The surface covered by the binder is a mostly helical face of a terminase from Bacilli, a patch of aromatic and aliphatic side chains bordered by many acidic ones. The binder is a nanobody of 115 residues. All structures here are modelled, and every change in binding is a model's prediction, not a laboratory observation.

Target, terminase (possibly one domain of it): MPKETRNVRKQRLKNDLTAQLKRDGKLQSYWNDLVNDYLTFWEIKEKLKIDIERNGAMVIIKNGSQVFRKRNDAVVEMPKISKRMTDILEVLDIKSTIPDGDDEDDDY

Starting nanobody: QVQLQESGGGLVQPGGSLRLSCAASGSSISNWLMGWYRQPPGKQREWVATITLFGRTYYADSVKGRFAISRDNAKNTVYLQMNDLKPEDTAVYYCNAKRGKDNSWGQGTQVTVSS

In silico complex, binder last:
Amino acid sequence: MPKETRNVRKQRLKNDLTAQLKRDGKLQSYWNDLVNDYLTFWEIKEKLKIDIERNGAMVIIKNGSQVFRKRNDAVVEMPKISKRMTDILEVLDIKSTIPDGDDEDDDY
Amino acid sequence: QVQLQESGGGLVQPGGSLRLSCAASGSSISNWLMGWYRQPPGKQREWVATITLFGRTYYADSVKGRFAISRDNAKNTVYLQMNDLKPEDTAVYYCNAKRGKDNSWGQGTQVTVSS
């Protein structure tokens, strides 16, 4: 089991995003609706990750007596969901929560 | 960076209709928050409508049910359909695009509602 439930992680993410909007003075309803859209895509992405972990990147399809392999549909959809999530964060002017460059900033 | 050019303004009688267009260039608007604002004579610029990158629409109370914002990402254009126009709708109408720190405005198009 994960250390933290998906619902707890979702609520923490919602709180972080909402606090950032408040600090930026983004108070109109469409800003909050975009946060809710982000959280929906985040949940979809979590489910797609689980599908890939359980079933792998390639799946076996049986059609009568024939057996063949195809890419897991979750693998196909993952980049689309990630793109939507990135587009929302860019519109919101919210930096990624992944510490990809902030802690690696070379002061020297 | 996105450049915005409004068109479709003009003189119209009360109860009439106009359709404003906002042509964007320099960047695809598909991942931009798009909107319409207006500045009535002698008043501050006020919000009219917003359309998100996913197509959800929002309106000021004064225009709900009369105005409709839409986007056509293939044409890189945003529209404002204005119906049942009133003298109070007289203003310069501005297109707006927001993404991150970018907050871009067009030069505006005049709408005059008069007998």
């Amino acid at each position: 089991m994960p250390k933290e439930t998906r619902n707890v992680r979702k609520q923490r993410l919602k709180n972080d995003l909402t606090a950032q909007l408040k600090r930026d003075g983004k108070l109109q309803s469409y800003w909050n609706d975009l946060v809710n859209d982000y959280l929906t895509f985040w949940e979809i992405k979590e489910k797609l990750k689980i599908d890939i972990e359980r079933n792998g990147a390639m799946v076996i399809i049986k059609n009568g007596s024939q057996v063949f392999r195809k890419r897991n549909d979750a693998v196909v959809e993952m980049p689309k969901i990630s793109k939507r999530m990135t587009d929302i964060l860019e519109v919101l002017d919210i930096k990624s929560t992944i510490p990809d460059g902030d802690d690696e900033d070379d002061d020297y | 960076q996105v450049q915005l050019q409004e068109s479709g303004g003009g003189l119209v009688q009360p109860g009439g209709s106009l359709r404003l267009s906002c042509a964007a260039s320099g960047s695809s608007i598909s991942n931009w928050l798009m909107g319409w604002y207006r500045q009535p004579p002698g008043k501050q610029r006020e919000w009219v409508a917003t359309i998100t990158l996913f197509g959800r629409t929002y309106y000021a109370d004064s225009v709900k049910g009369r105005f409709a914002i839409s986007r056509d990402n293939a044409k890189n254009t945003v529209y404002l359909q204005m119906n049942d126009l009133k003298p109070e709708d007289t203003a310069v109408y501005y297109c707006n695009a927001k993404r991150g720190k970018d907050n871009s405005w067009g030069q505006g198009t005049q709408v005059t509602v008069s007998s």

Residues are numbered sequentially along each chain, not by an antibody scheme. On the target, Tyr30, Trp31, Leu34, Phe41, Ile88 and Val91 supply most of the greasy surface, while Asp33, Asp37, Asp87, Glu90 and Asp93 supply negative charge. In the starting model, the binder's Leu33 (CDR1), Trp47 (framework) and Thr50 (CDR2) lay against target Tyr30, with Leu33 also reaching Trp31. Phe54 in CDR2 sat among Leu34, Phe41, Arg84 and Ile88. Three basic binder residues formed salt bridges: Arg56 with Asp33 and Asp37, Arg99 with Glu90, and Lys101 with Asp93.

## Trial 1: position 52

The mutation was serine in place of Thr52, in CDR2. The new design is predicted to bind more tightly than the starting one, and it became the working design. Thr52 had rested on target Leu34, and the smaller Ser52 only grazed it. The neighbouring binder residue Leu53 now contacted Leu34 as well, so a plausible reading is that trimming a methyl group let a larger apolar side chain take over that contact.

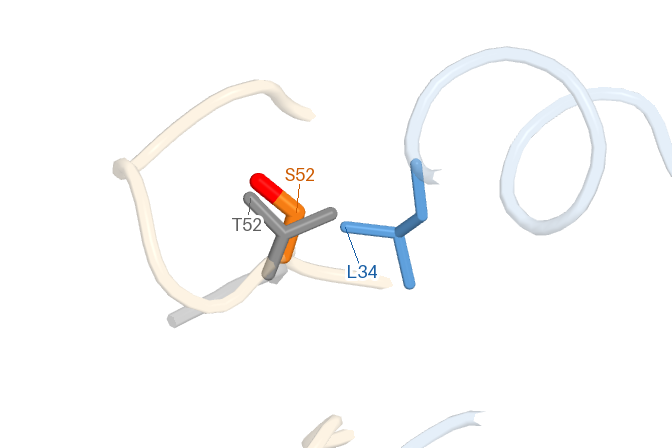
Serine (orange) in place of Thr52 (gray), with target Leu34 in blue. Here and below, any dashes link polar atoms that lie close in one sampled model; a bond that most other predictions lack is treated as absent in the text.

## Trial 2: positions 50, 54 and 56

Three CDR2 mutations were made together: phenylalanine in place of Thr50, aspartate in place of Phe54 and asparagine in place of Arg56. Predicted binding was greatly reduced, and the working design was kept. Before the change, Thr50 touched target Tyr30, Phe54 packed among Leu34, Asp37, Phe41, Arg84 and Ile88, and Arg56 paired with Asp33. The model gave no reliable placement for the replacements. Putting an acid in a largely apolar site and removing a positive charge near Asp33 may both have hurt, but the trial cannot separate them.

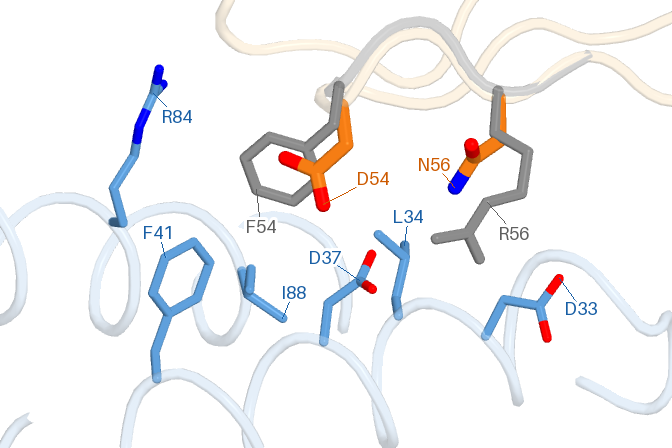
Aspartate in place of Phe54 and asparagine in place of Arg56, laid onto the earlier pose near target Asp33, Leu34, Asp37, Phe41, Arg84 and Ile88.

## Trial 3: position 102

Leucine in place of Asp102, in CDR3, was tested alone. The mutation is predicted to be damaging, and the working design stayed as it was. Neither the old nor the new side chain held a steady contact with the target. The one recorded difference lay elsewhere, where the binder's Leu53 lost its contact with target Leu34. That loss fits the predicted reduction in binding, but the contacts do not show why a change at position 102 would cause it.

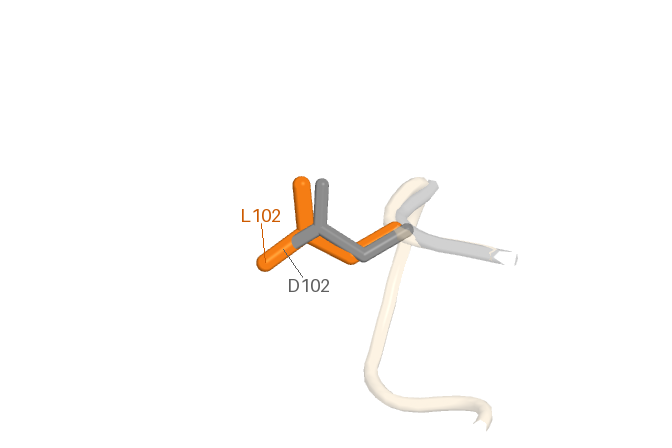
Leucine in place of Asp102, with no target residue close enough to be drawn.

## Trial 4: positions 31, 33 and 53

This trial combined aspartate in place of Asn31, lysine in place of Leu33 and serine in place of Leu53. The set is expected to hurt binding severely, and it was not carried forward. In the working design, Asn31 lay against target Asp87, Leu33 against Tyr30 and Trp31, and Leu53 against Leu34, Asp87 and Val91. None of the new side chains could be placed with confidence. The loss of two apolar side chains from a greasy surface is a likely contributor, though the three effects remain entangled.

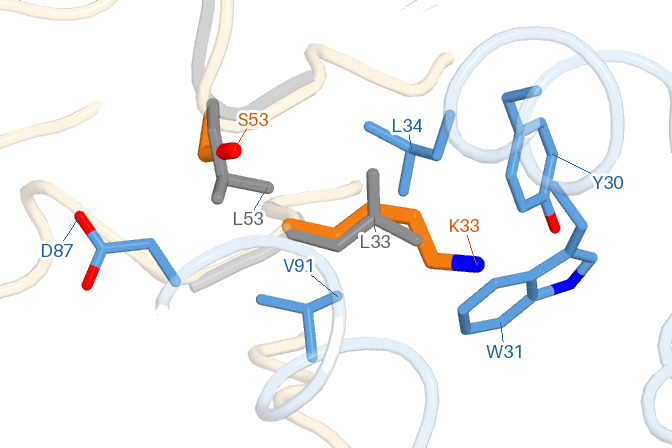
Serine in place of Leu53 and lysine in place of Leu33, laid onto the earlier pose near target Tyr30, Trp31, Leu34, Asp87 and Val91.

## Trial 5: position 56

Here the single mutation was tyrosine in place of Arg56, in CDR2. The predicted effect is strongly negative, so the working design was retained. Arg56 had formed a salt bridge with target Asp33, whereas Tyr56 made only a marginal contact with Asp37. Tyrosine carries no positive charge to offer these acids, which probably accounts for much of the loss.

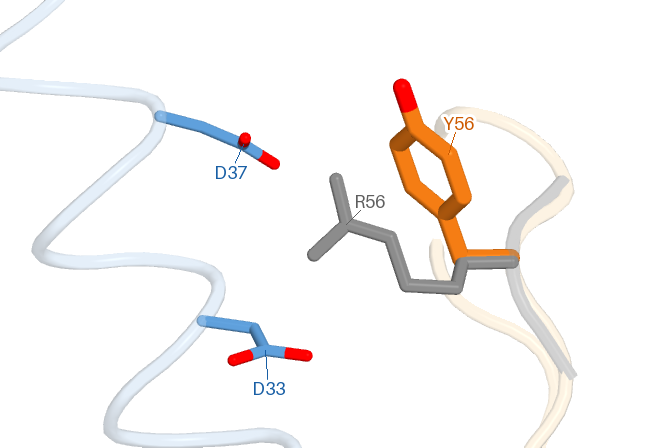
Tyrosine in place of Arg56, with target Asp33 and Asp37.

## Trial 6: position 100

Proline replaced a glycine in CDR3: proline in place of Gly100. The variant is predicted to bind far more weakly, and the working design remained in use. Gly100 had joined its backbone to the backbone of target Glu90 and Val91 through hydrogen bonds. With proline there, no dependable pose emerged. Proline lacks the backbone N–H of other residues and is more rigid than glycine, so it may be unable to support this pairing.

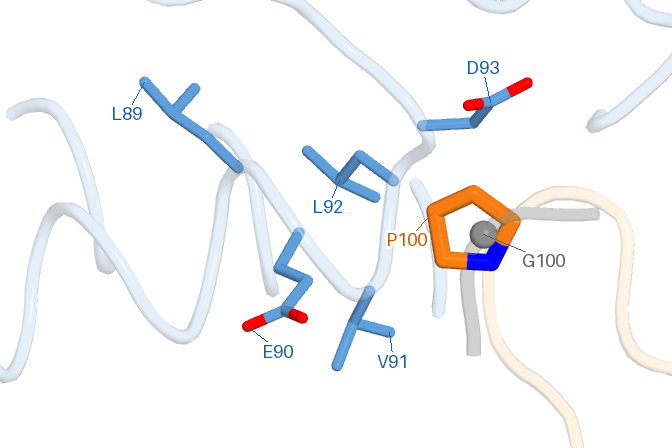
Proline in place of Gly100, laid onto the earlier pose beside target Leu89, Glu90, Val91, Leu92 and Asp93.

## Trial 7: position 58

The mutation was asparagine in place of Tyr58, in CDR2. Predicted binding was reduced, and the change was dropped. Tyr58 had packed on target Tyr30 and Asp33 and hydrogen-bonded to Asp33. Asn58 kept the hydrogen bond but not the packing. Elsewhere, binder Leu33 gained Leu34 and binder Tyr37 gained a hydrogen bond to Tyr30, while Asn31 lost Asp87 and both Leu53 and Phe54 lost Leu34. The missing aromatic ring seems to have mattered more than the hydrogen bond that survived.

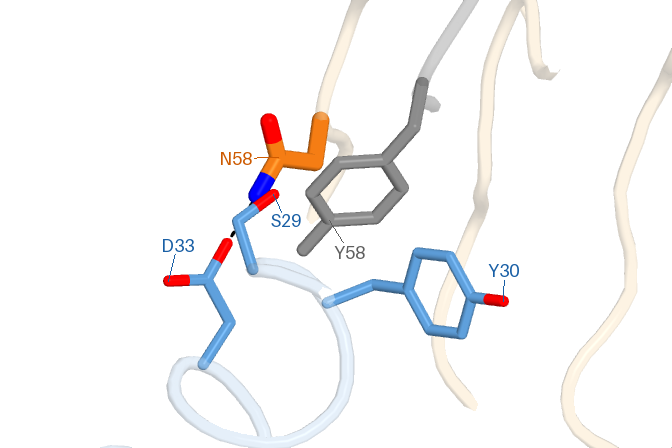
Asparagine in place of Tyr58, with target Ser29, Tyr30 and Asp33.

## Trial 8: position 54

Valine in place of Phe54 was the only change, again in CDR2. It is predicted to be tolerated, with binding about the same, and the working design was left unaltered. Phe54 had touched target Leu34, Asp37, Phe41, Arg84 and Ile88; the smaller Val54 kept only Phe41. Asn31 also lost its contact with Asp87, while the backbone of binder Leu53 gained a hydrogen bond to Arg84. Valine is still apolar, which may be why so many lost contacts are predicted to cost so little.

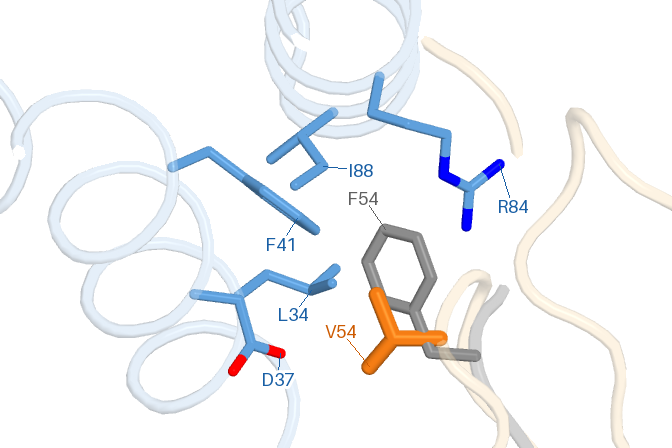
Valine in place of Phe54, with target Leu34, Asp37, Phe41, Arg84 and Ile88.

## Trial 9: positions 50, 58 and 99

Three mutations were combined: glutamate in place of Thr50, phenylalanine in place of Tyr58 and histidine in place of Arg99. Together they are predicted to be advantageous, and this variant became the working design. Glu50 still lay against target Tyr30, as Thr50 had. Phe58 gave up the hydrogen bond to Asp33 but kept the packing on Tyr30 and Asp33. In CDR3, His99 contacted both Glu90 and Val91, where Arg99 had packed on Val91 alone. Retained aromatic packing at position 58 and the wider contact at 99 may both have helped, but no single mutation can be credited.

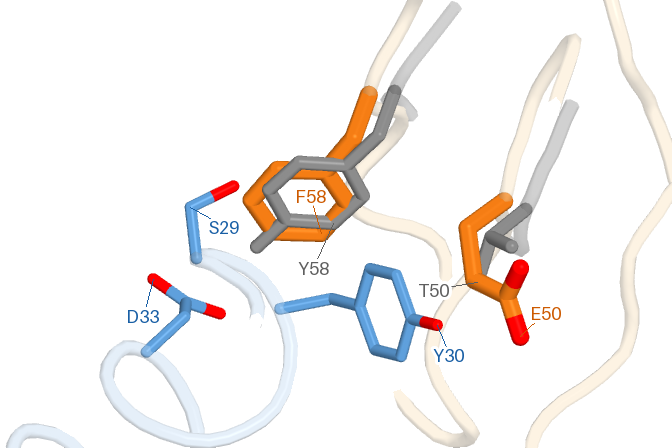
Phenylalanine in place of Tyr58 and glutamate in place of Thr50, with target Ser29, Tyr30 and Asp33.

## Trial 10: position 101

Tyrosine in place of Lys101, in CDR3, was tried on the new working design. Predicted binding fell sharply, and the mutation was not kept. Lys101 had packed on target Asp93 and formed a salt bridge with it. Tyr101 had no trustworthy pose. Loss of the positive charge opposite an acid is the simplest explanation.

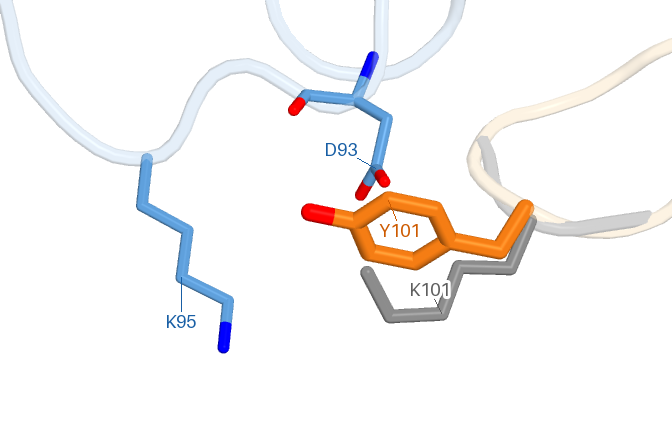
Tyrosine in place of Lys101, laid onto the earlier pose near target Asp93 and Lys95.

## Trial 11: positions 54, 56 and 58

The mutations were aspartate in place of Phe54, tyrosine in place of Arg56 and asparagine in place of Phe58. This combination is predicted to bind much more weakly than the working design, which was kept. It replaced Phe54's packing on target Leu34, Asp37, Phe41 and Ile88, Arg56's salt bridges with Asp33 and Asp37, and Phe58's packing on Tyr30 and Asp33. The model was not confident where the new residues would sit. Tyrosine at 56 had been strongly unfavorable alone in trial 5, so lost charge pairing probably contributed here too; the shares of the other two are unknown.

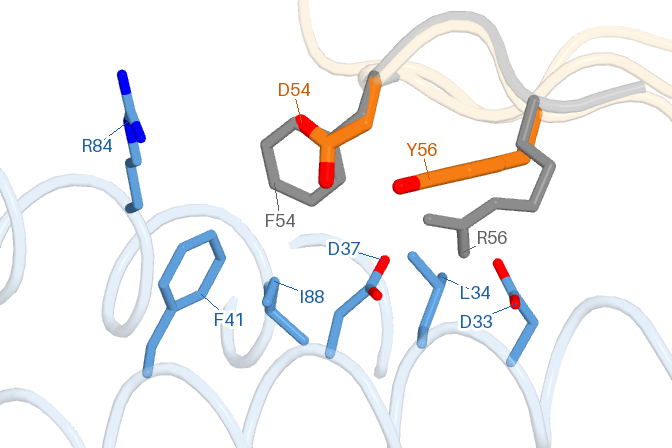
Aspartate in place of Phe54 and tyrosine in place of Arg56, laid onto the earlier pose near target Asp33, Leu34, Asp37, Phe41, Arg84 and Ile88.

## Trial 12: positions 33, 50 and 54

Aspartate in place of Leu33, tyrosine in place of Glu50 and lysine in place of Phe54 were introduced together. The set is predicted to be highly damaging, and the working design did not change. Leu33 had covered target Tyr30 and Trp31, Glu50 had touched Tyr30, and Phe54 had packed on Leu34, Asp37, Phe41 and Ile88. No firm pose was found for the variant. Charged groups replaced apolar ones at two positions facing largely greasy surface, a probable but unseparated cause.

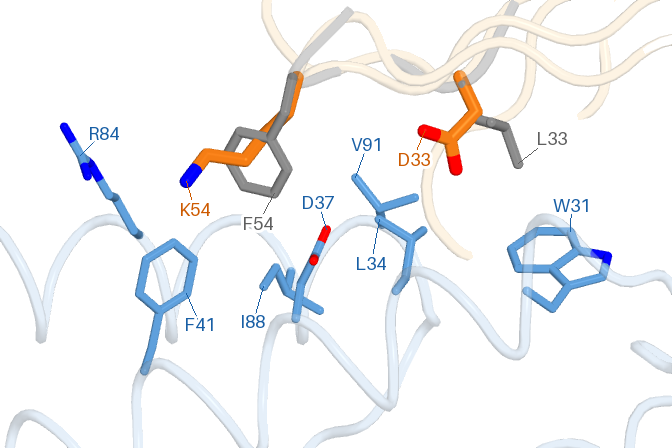
Lysine in place of Phe54 and aspartate in place of Leu33, laid onto the earlier pose near target Trp31, Leu34, Asp37, Phe41, Arg84, Ile88 and Val91.

## Trial 13: positions 33, 50 and 56

This variant carried asparagine in place of Leu33, lysine in place of Glu50 and lysine in place of Arg56. A large drop in binding is predicted, and the working design stood. Leu33 had packed on target Tyr30 and Trp31, Glu50 on Tyr30, and Arg56 had bridged Asp33 and Asp37. The replacements had no well-defined positions. Since Lys56 preserves the positive charge, the polar Asn33 on an aromatic surface may be part of the problem, but the contributions cannot be divided.

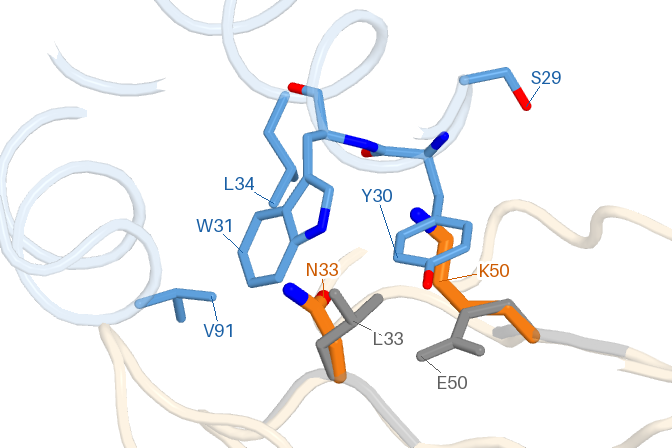
Asparagine in place of Leu33 and lysine in place of Glu50, laid onto the earlier pose near target Ser29, Tyr30, Trp31, Leu34 and Val91.

## Trial 14: positions 53, 99 and 100

The trial joined isoleucine in place of Leu53, aspartate in place of His99 and serine in place of Gly100. The predicted effect is strongly negative, and none of the three was adopted. Leu53 had packed on target Leu34, Asp87 and Val91, His99 on Glu90 and Val91, and Gly100 had made backbone hydrogen bonds with Glu90 and Val91. The modelled placement of the variant was unreliable. An aspartate near Glu90 would bring like charges together, one possible cause among three changes.

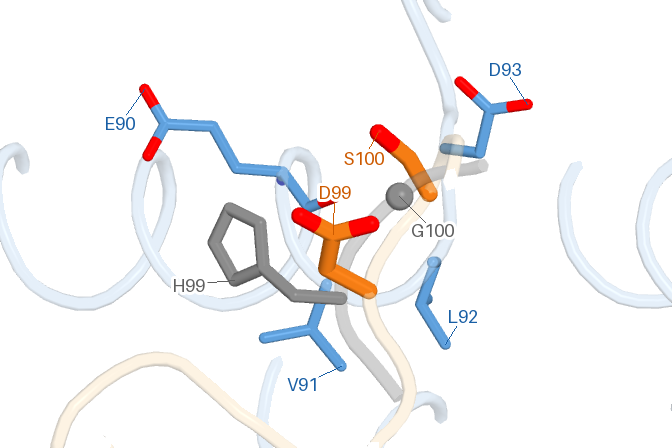
Serine in place of Gly100 and aspartate in place of His99, laid onto the earlier pose near target Glu90, Val91, Leu92 and Asp93.

## Trial 15: position 98

Arginine in place of Lys98, in CDR3, was tested alone. It is expected to hurt binding, and the working design kept its lysine. Both side chains are positively charged and both packed on target Trp31. The recorded contacts therefore offer no explanation for the difference.

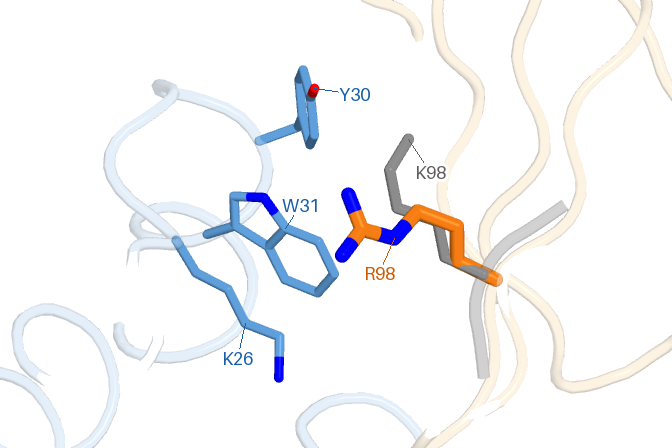
Arginine in place of Lys98, with target Lys26, Tyr30 and Trp31.

## Trial 16: position 31

The mutation was valine in place of Asn31, in CDR1. Predicted binding was essentially unchanged, and the working design was retained. Asn31 and Val31 both packed on target Asp87. That shared contact fits the neutral result and suggests that asparagine's polarity is not essential here.

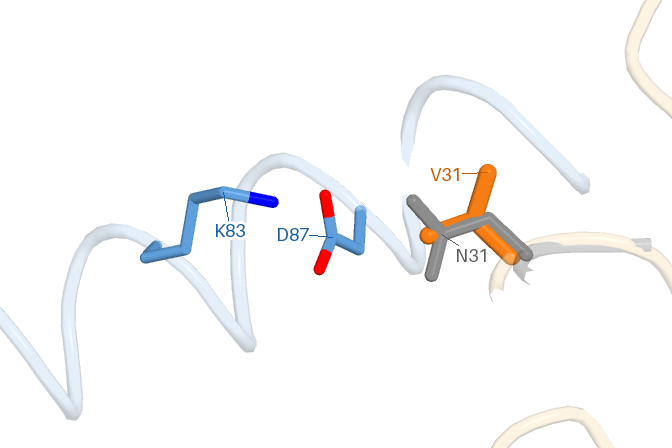
Valine in place of Asn31, with target Lys83 and Asp87.

## Final design

The best design overall was the one from trial 9. It differs from the start by glutamate at 50, serine at 52, phenylalanine at 58 and histidine at 99, and it is predicted to bind far more tightly. Confidence in its modelled interface is moderate.

Final nanobody: QVQLQESGGGLVQPGGSLRLSCAASGSSISNWLMGWYRQPPGKQREWVAEISLFGRTFYADSVKGRFAISRDNAKNTVYLQMNDLKPEDTAVYYCNAKHGKDNSWGQGTQVTVSS

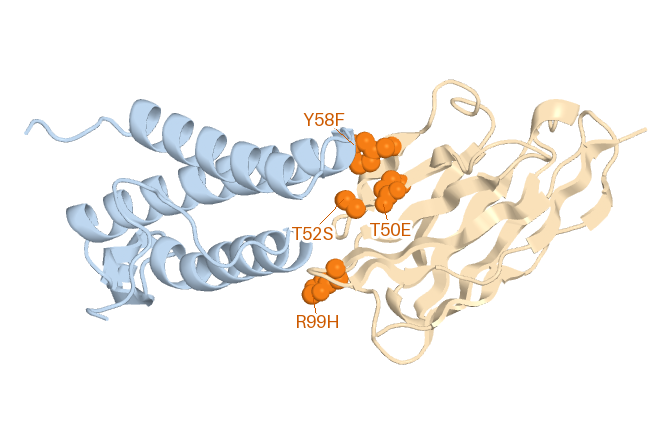
The whole final complex, with the target in pale blue, the binder in pale orange and the side chains that differ from the start as orange spheres.

## What this target wants from a binder

The predictions favor apolar side chains over the greasy helical surface. Leucine at 33 covers Tyr30 and Trp31, and polar or charged replacements appeared only in combinations that failed in the model. Position 54 wants an apolar residue, with valine predicted to serve about as well as phenylalanine. Leucine at 53 is the safe choice, though its replacements were never tested alone. An aromatic ring is favored at 58, where asparagine alone reduced predicted binding.

Positive charge is favored opposite the acids: arginine at 56 for Asp33 and Asp37, and lysine at 101 for Asp93. Tyrosine at either position was predicted to be strongly unfavorable. Lysine is also preferred at 98, for reasons the contacts do not reveal. Glycine at 100 supports backbone pairing with Glu90 and Val91, and proline there should be avoided.

Serine is preferred to threonine at 52. Glutamate at 50 and histidine at 99 belong to the best design, but their separate value is unproven. Position 31 accepts asparagine or valine. Aspartate at 102 is better left alone, even without a steady contact of its own. Above all, the predictions warn against placing acids on the apolar patch or near the target's own acids, a caution that rests on combined mutations.